A phenylalanine on one of the target's helices lies at the heart of this binding site, with nonpolar side chains around it and acidic strands nearby. The target is a polymerase beta nucleotidyltransferase domain-containing protein from Spirochaetota, possibly just one domain of it. All structures and binding effects described here come from computation, not experiment.

Target sequence: MDIDISRVREFLREKQARRRSRLEERLKQAQEDAGRIIEHFGRRYSPRRIYQWGSLVETRNFSEISDIDIGVEGLSGPEQYFAMLGDAMSMTRFPVDLLELDKLGAETADHIRRRGRLVYERPAAG

Starting binder, a 65-residue minibinder: MSRRRRLPRQNRQAYETFQELIERGSSDEAIERSLDLAERFARRFGRPFIRQLKRLVRRRARRRR

Here is the predicted structure of the unmutated complex.
Amino acid sequence: MDIDISRVREFLREKQARRRSRLEERLKQAQEDAGRIIEHFGRRYSPRRIYQWGSLVETRNFSEISDIDIGVEGLSGPEQYFAMLGDAMSMTRFPVDLLELDKLGAETADHIRRRGRLVYERPAAG
Amino acid sequence: MSRRRRLPRQNRQAYETFQELIERGSSDEAIERSLDLAERFARRFGRPFIRQLKRLVRRRARRRR
Repeated sequence: MDIDISRVREFLREKQARRRSRLEERLKQAQEDAGRIIEHFGRRYSPRRIYQWGSLVETRNFSEISDIDIGVEGLSGPEQYFAMLGDAMSMTRFPVDLLELDKLGAETADHIRRRGRLVYERPAAG
Repeated sequence: MSRRRRLPRQNRQAYETFQELIERGSSDEAIERSLDLAERFARRFGRPFIRQLKRLVRRRARRRR
């Protein structure tokens, strides 16, 4: 069997390069959407804190199935949670995972805070 | 045959938040808006999750009779 190994290797490298390029563009779009969502949450709902976490922060883990992962603290109640979730889902085509960190176990919430990034904090009164 | 499935962490928290919405005595309108949101985005929540939310709403309606 006469297979040109050099052409096969070139094909595989080109295929992987195209996948990397698509993932980089997808990551950029997801990060832009997340930024708009976080800014919107701060303006409309003024939660105590917002964290971004997951593969938009640890980008070496980003893949074709990655979510926009957002943690929030200090919501006024369950109505606000669903309002925020609905808003976020309308602002992006990416799946959104919205977690209330102050309703998780302390160890789980602390892990998310350490691996994540504080991206909004409610201004102090006065 | 197992019929119990563990909800993903994010779906579990959304389910528990919906339970809180029901248990706080939120208005029928607030509950319906929240369910409508979940149904509009059913692809993101999954069919089993939506069925569980609907069971909660039906259970509440029965208790109010």

That phenylalanine is the target's Phe82, and the binder lays two helices against it. Each mutant is built on, and compared with, the best design so far, called the reference. Residues named below with numbers under 50 are the binder's, and the rest are the target's.

## Position 44

Arg44, on the binder's second helix, rests against the target's Met89 and Pro95. Would you estimate that changing arginine 44 to histidine improves, impairs or maintains binding?

It likely maintains predicted binding, so the reference stays. Histidine keeps Met89 and gives up Pro95, a contact that seems dispensable here.

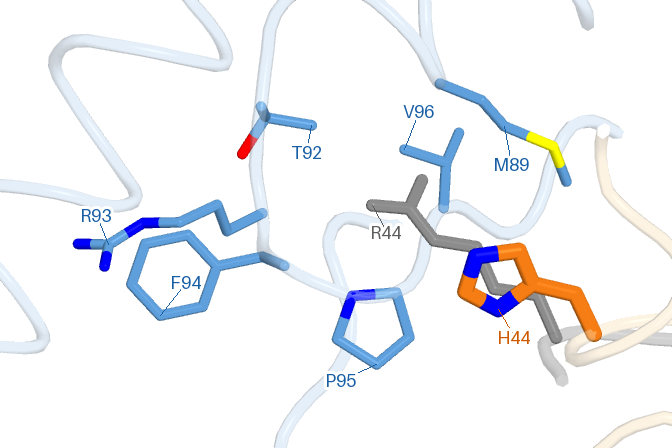
Arginine 44 to histidine near Met89 and Pro95, with the old side chain gray, the new one orange and target residues blue. Each close-up shows one of several predicted models, with close polar atoms joined by dashes; some don't hold up in repeat predictions, and the text doesn't count them.

## Positions 14, 20 and 21

On the first helix, Ala14 grazes the target's Tyr81 and Phe82, Glu20 touches Pro78 and forms a salt bridge with Lys103, and Leu21 lies against Pro78 and Glu79. What would you expect from alanine 14 to lysine, glutamate 20 to arginine and leucine 21 to phenylalanine?

Probably weaker binding, with no reliable pose predicted. Arginine may repel Lys103, and lysine brings charge to an aromatic patch, but no one mutation can be blamed.

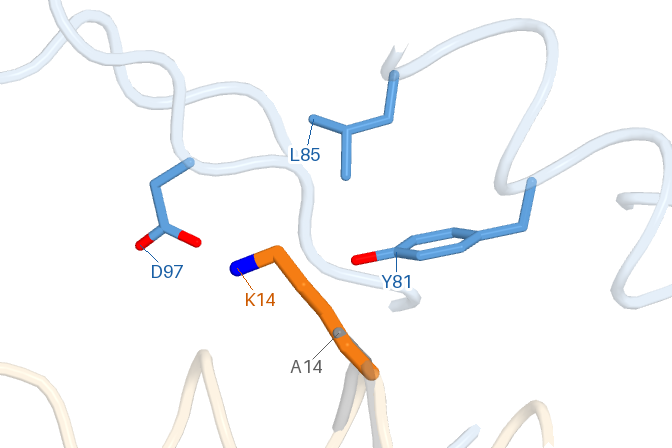
Alanine 14 to lysine, with Tyr81, Leu85 and Asp97.

## Position 18

The binder's Phe18 packs against the target's Phe82. How would phenylalanine 18 to histidine change the interaction?

It is predicted to weaken it, leaving the binder's placement uncertain. Histidine's polar ring is presumably a poorer partner for Phe82.

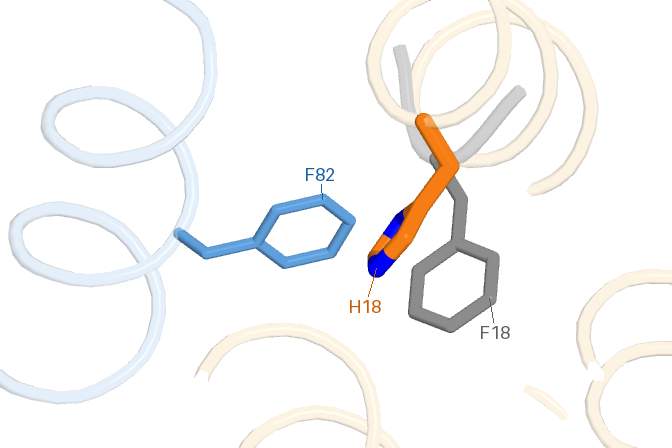
Phenylalanine 18 to histidine, beside Phe82.

## Positions 13, 17 and 20

Gln13 touches the target's Leu99 and Glu100 and hydrogen-bonds to the latter's backbone. Thr17 meets Pro78, Tyr81 and Phe82 and hydrogen-bonds to Glu100, while Glu20 pairs with Lys103. Do glutamine 13 to threonine, threonine 17 to tryptophan and glutamate 20 to methionine enhance affinity?

No, computed affinity is diminished, and no dependable pose emerges. Tryptophan may be too bulky, though lost polar contacts could matter as much.

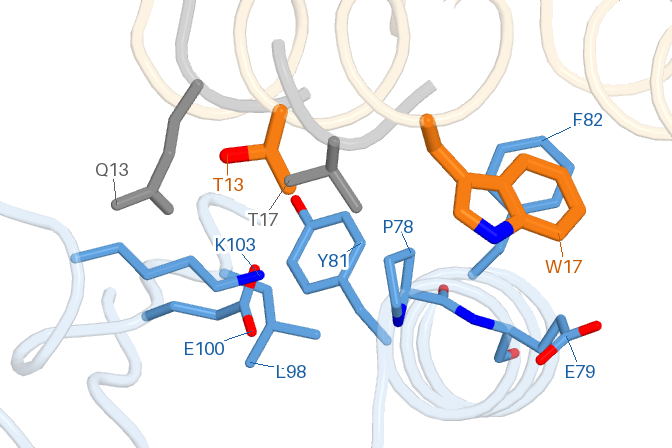
Threonine 17 to tryptophan and glutamine 13 to threonine, with Pro78, Tyr81, Phe82 and Glu100.

## Positions 18, 20 and 24

Phe18 meets the target's Phe82, Glu20 pairs with Lys103, and Arg24 rests on Pro78. If the binder carried phenylalanine 18 to methionine, glutamate 20 to glutamine and arginine 24 to lysine, would binding get stronger?

No, modelled binding stays about the same, and the reference is unchanged. Methionine still covers Phe82, glutamine hydrogen-bonds to Lys103, and lysine keeps Pro78. Each apparently does enough of its predecessor's job.

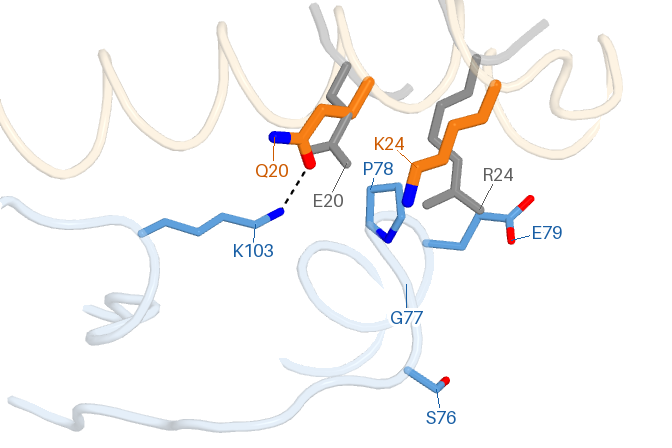
Glutamate 20 to glutamine and arginine 24 to lysine, near Pro78, Glu79 and Lys103.

## Positions 21, 24 and 41

Leu21 and Arg24 share the target's Pro78, while Phe41 packs against Met89. Do leucine 21 to histidine, arginine 24 to lysine and phenylalanine 41 to glutamate improve, impair or maintain binding?

They likely impair it, and the prediction settles on no clear pose. Lys24 was tolerated in the previous mutant, so suspicion falls on the polar replacements for two nonpolar residues.

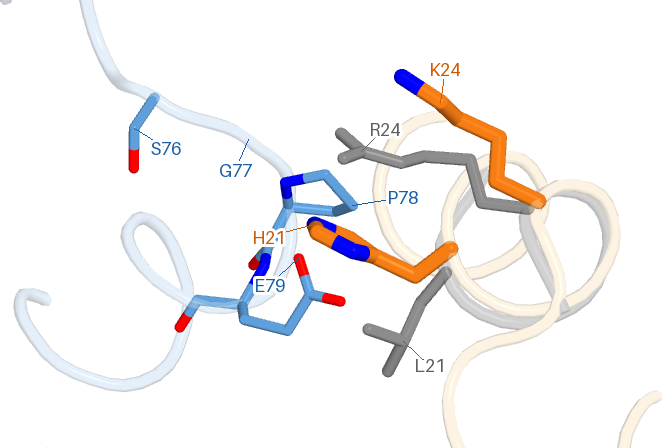
Leucine 21 to histidine and arginine 24 to lysine, overlaid on the earlier pose near Pro78 and Glu79.

## Positions 18, 30 and 37

Phe18 and Leu37 both touch the target's Phe82, Leu37 also meets Gly86, and Ala30 brushes Glu79. What might phenylalanine 18 to leucine, alanine 30 to valine and leucine 37 to arginine do to binding strength?

They are predicted to strengthen it, and this mutant becomes the reference. The new residues keep the same partners, arginine presumably packing with its long stem. The second helix's contacts shift: Ala38 reaches Phe82, Arg40 takes over Met89, and Phe41 moves to Leu85. Ser26 loses a hydrogen bond to Glu79. The credit cannot be divided among the mutations.

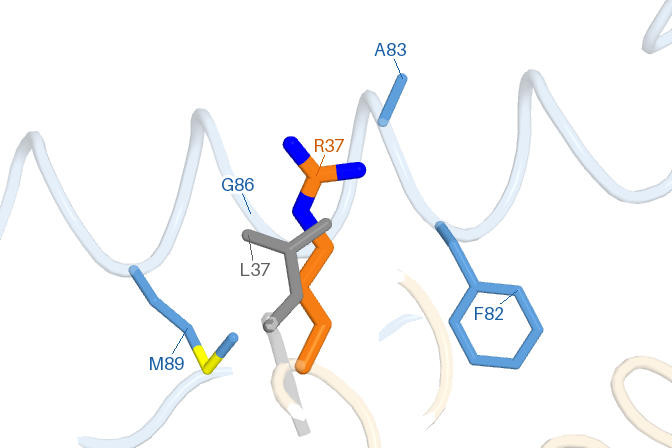
Leucine 37 to arginine, with Phe82, Ala83, Gly86 and Met89.

## Positions 14, 18 and 20

Ala14 grazes the target's Phe82, Leu18 packs against it, and Glu20 pairs with Lys103. How would alanine 14 to proline, leucine 18 to arginine and glutamate 20 to aspartate change the interaction?

They would weaken it greatly in the model, which finds no convincing pose. Proline can break a helix, arginine puts charge at a nonpolar contact, and aspartate has less reach. Any could contribute.

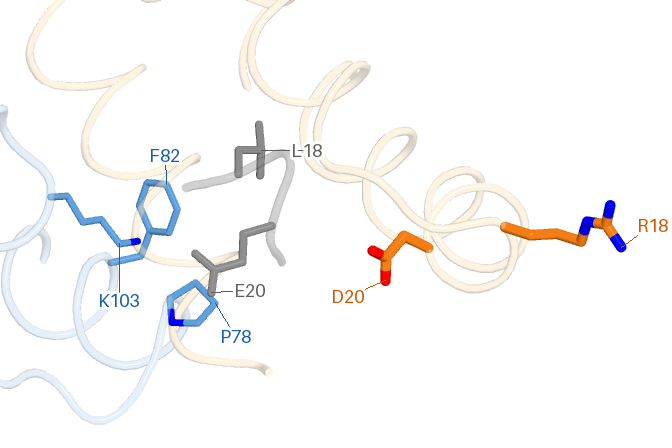
Leucine 18 to arginine and glutamate 20 to aspartate, overlaid on the earlier pose with Pro78, Phe82 and Lys103.

## Position 10

Gln10 touches and hydrogen-bonds to the target's Asp97, on a strand. Does the glutamine 10 to methionine mutant show enhanced affinity over the reference?

No, predicted affinity is diminished and the pose becomes uncertain. Methionine cannot replace that hydrogen bond, and in this background apparently gains nothing to offset it.

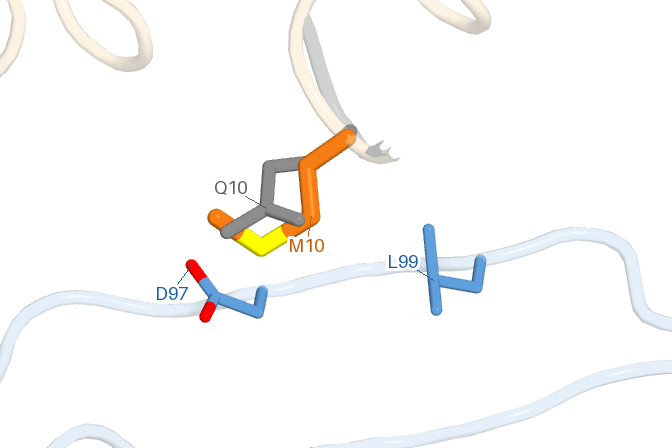
Glutamine 10 to methionine, near Asp97 and Leu99.

## Position 21

Leu21 now spans the target's Pro78, Glu79 and Phe82. If the binder carried leucine 21 to aspartate, would binding get stronger?

No, it is expected to weaken sharply, with no trustworthy pose. Aspartate probably both sacrifices nonpolar packing and repels Glu79.

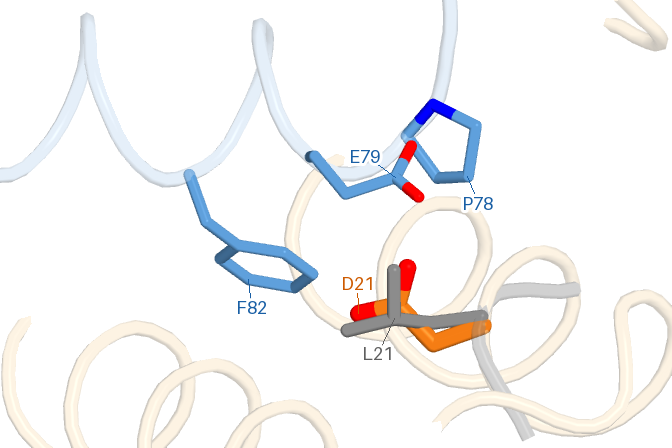
Leucine 21 to aspartate, overlaid on the earlier pose with Pro78, Glu79 and Phe82.

## Position 30

Val30, on the second helix, only skims the target's Glu79. Would you estimate that valine 30 to histidine improves, impairs or maintains binding?

It likely impairs predicted binding severely, and no firm pose remains. So faint a contact does not explain this, though a larger ring might disturb the binder's own packing.

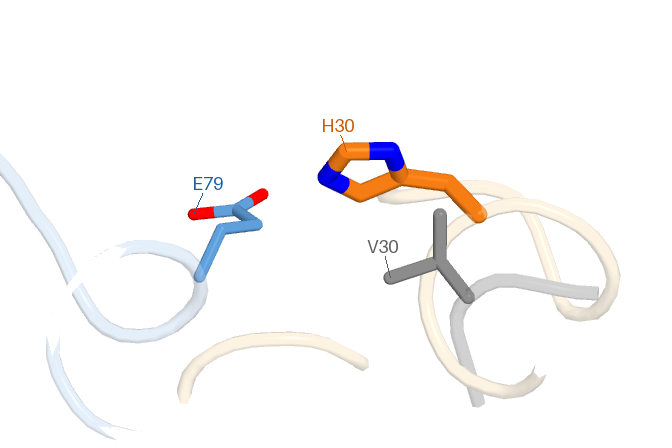
Valine 30 to histidine, near Glu79.

## Position 43

Arg43, also on the second helix, makes no consistent contact with the target. What, if anything, would you expect arginine 43 to asparagine to do?

It probably weakens binding greatly, and the modelled pose is unreliable. Contacts offer no explanation, but asparagine favors helices less than arginine does.

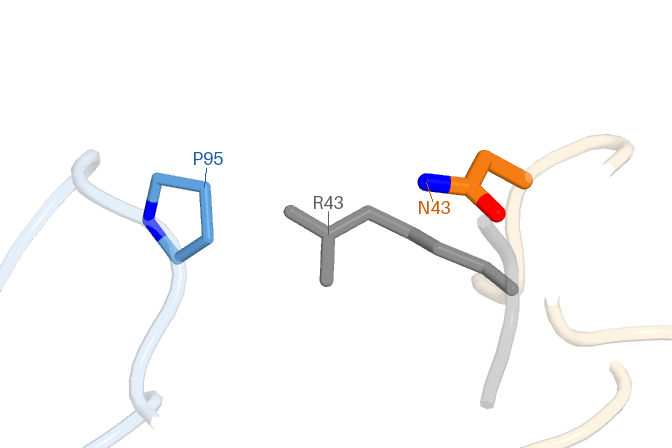
Arginine 43 to asparagine, overlaid on the earlier pose with Pro95.

## Positions 6, 10 and 17

Arg6 has no lasting target contact, Gln10 hydrogen-bonds to Asp97, and Thr17 meets Pro78, Tyr81 and Phe82. How would arginine 6 to lysine, glutamine 10 to methionine and threonine 17 to alanine change the interaction?

They are predicted to strengthen it, giving a new reference. Lys6 touches the target's Trp53 and forms salt bridges with Asp67 and Asp69. Met10 packs against Leu85 and Asp97, Ala17 keeps Pro78 and Phe82, and neighboring Ala14 settles onto Phe82.

Met10 was unfavorable alone, so context matters. Perhaps the smaller Ala17 lets the helix sit differently, but none of these contributions is isolated.

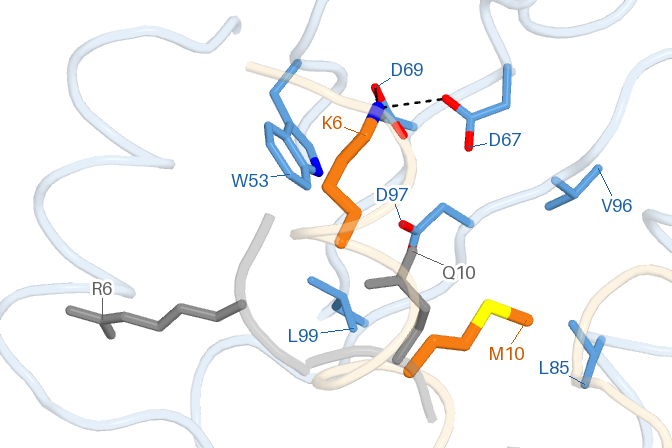
Glutamine 10 to methionine and arginine 6 to lysine, with Trp53, Asp67, Asp69, Leu85 and Asp97.

## Position 37

Arg37 lies across the target's Phe82 and Ala83. Does the arginine 37 to lysine mutant show enhanced affinity?

No, computed affinity is greatly diminished. Lysine touches Phe82 and Gly86, but Met10 leaves Leu85, Ala14 leaves Phe82, and Glu20 loses its salt bridge with Lys103. New contacts, including a Lys6 salt bridge to Asp97, evidently do not compensate. Since the charge is unchanged, arginine's length and flat tip may be what count.

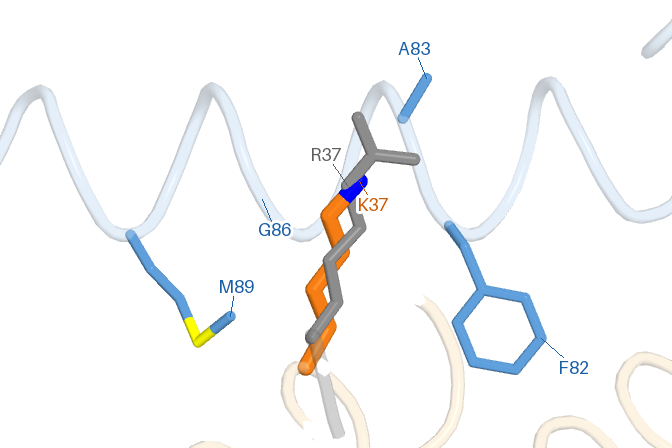
Arginine 37 to lysine, with Phe82, Ala83, Gly86 and Met89.

## Position 14

Ala14 rests on the target's Phe82. If the binder carried alanine 14 to leucine, would binding get stronger?

Yes, it gets stronger in the prediction, and this mutant becomes the reference. Leucine only grazes Tyr81, Phe82 and Leu85, so the benefit may be indirect. Gln13 and Ala17 now reach Tyr81, and Gln13 adds a hydrogen bond to Glu100, although Ala17 loses Pro78 and the second helix sheds some contacts.

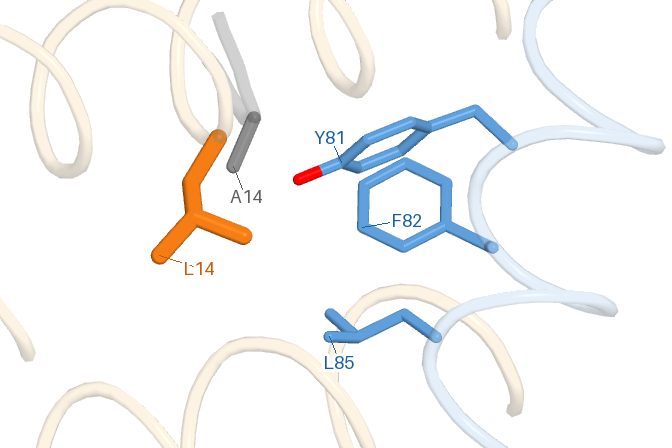
Alanine 14 to leucine, among Tyr81, Phe82 and Leu85.

## Position 13

Gln13 touches the target's Tyr81 and Leu99 and hydrogen-bonds to both the backbone and side chain of Glu100. Does glutamine 13 to glutamate improve, impair or maintain binding?

It likely impairs predicted binding severely. The packing and backbone bond survive, but the side-chain bond gives way to two negative charges close together. Their repulsion is the probable cause.

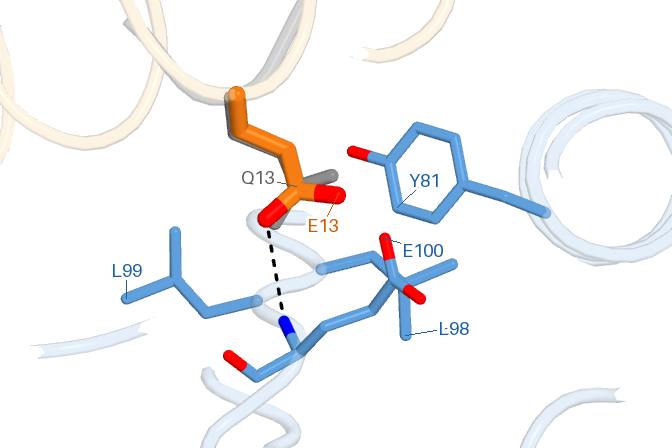
Glutamine 13 to glutamate, with Tyr81, Leu99 and Glu100.

## Position 41

Phe41 now only brushes the target's Met89, Val96 and Asp97. What would you expect phenylalanine 41 to alanine to do to binding strength?

It probably strengthens modelled binding, and the mutation is carried forward. Alanine packs against Leu85, suggesting that removing the ring lets the second helix fit more snugly.

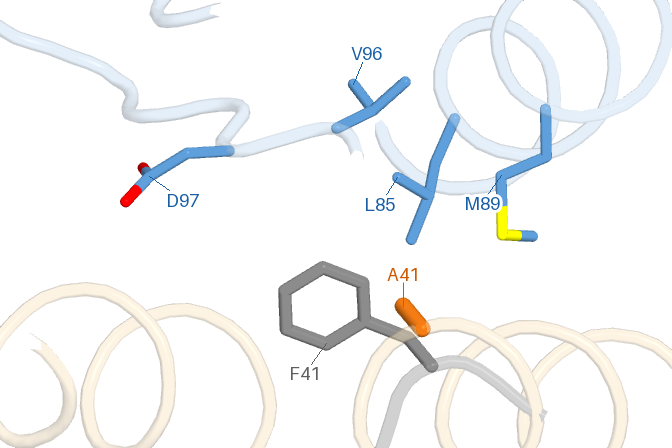
Phenylalanine 41 to alanine, with Leu85, Met89, Val96 and Asp97.

## Position 6

Lys6, early in the first helix, forms a salt bridge with the target's Asp67. How would lysine 6 to proline change the interaction?

It likely would not change predicted binding, so lysine stays. Proline makes no regular contact, implying that this salt bridge adds little. Proline is also more easily tolerated near the start of a helix.

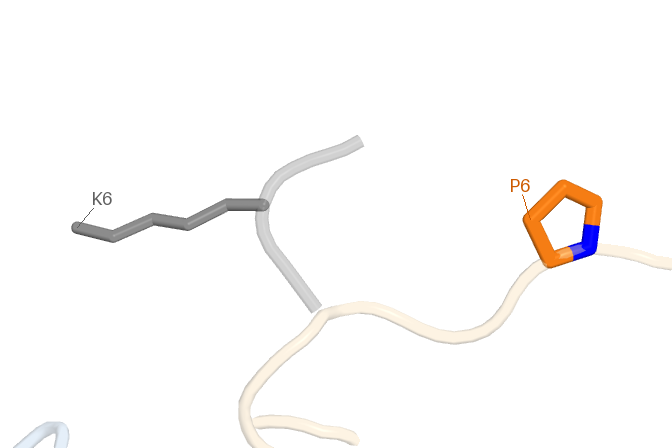
Lysine 6 to proline, with the old binder overlaid on the new pose and no target residue close enough to draw.

## Position 45

Phe45, on the second helix, has no persistent target contact in this reference. Does the phenylalanine 45 to serine mutant show enhanced affinity?

No, predicted affinity is diminished. Serine skims the target's Asp67, Pro95 and Val96. Arg44 trades its salt bridge with Asp67 for backbone hydrogen bonds to Met89 and Thr92, while Arg37 and Arg40 leave Met89. The ring may have helped hold this helix in position.

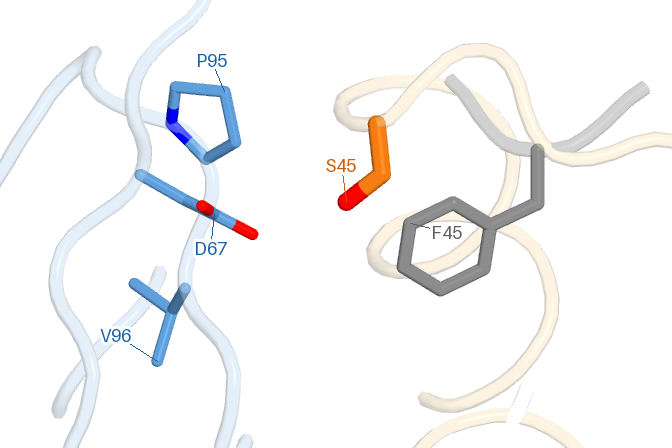
Phenylalanine 45 to serine, with the old binder overlaid on the new pose near Asp67, Pro95 and Val96.

## What the target wants

The best design is the reference established by phenylalanine 41 to alanine. It carries Lys6, Met10, Leu14, Ala17, Leu18, Val30, Arg37 and Ala41, and is predicted to bind far better than the start, with a confidently modelled interface.

Final sequence: MSRRRKLPRMNRQLYEALQELIERGSSDEVIERSLDRAERAARRFGRPFIRQLKRLVRRRARRRR

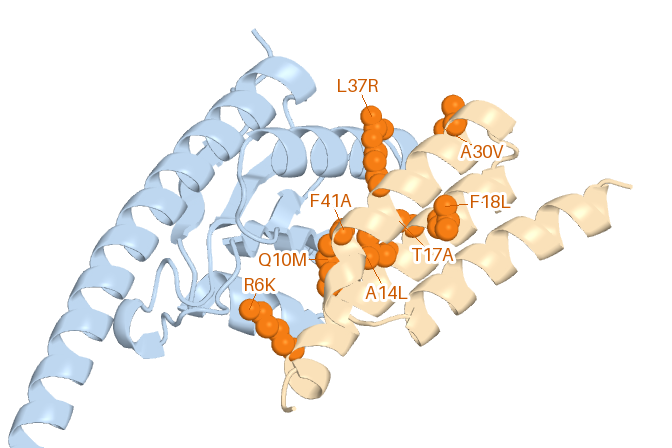
The final complex, with the target pale blue, the binder pale orange and side chains that differ from the start as orange spheres.

The predictions favor a nonpolar cover over the target's Pro78, Tyr81, Phe82 and Leu85. On the binder, that means leucines at 14, 18 and 21, with small alanines at 17 and 41. Arg37 spans the target's Phe82, Gly86 and Met89, and lysine is a poor substitute. Met10 meets Asp97 and Leu98, but was favored only alongside other mutations.

Around this core, the predictions favor neutral Gln13 hydrogen-bonding to the target's Glu100, and a polar partner for Lys103 at position 20, where glutamine also appears tolerated. The salt bridge from Lys6 seems optional.

They disfavor acidic side chains at binder positions 13 and 21, which face target glutamates, and histidine at 18 or 30. They also favor keeping Arg43 and Phe45, even though neither steadily touches the target.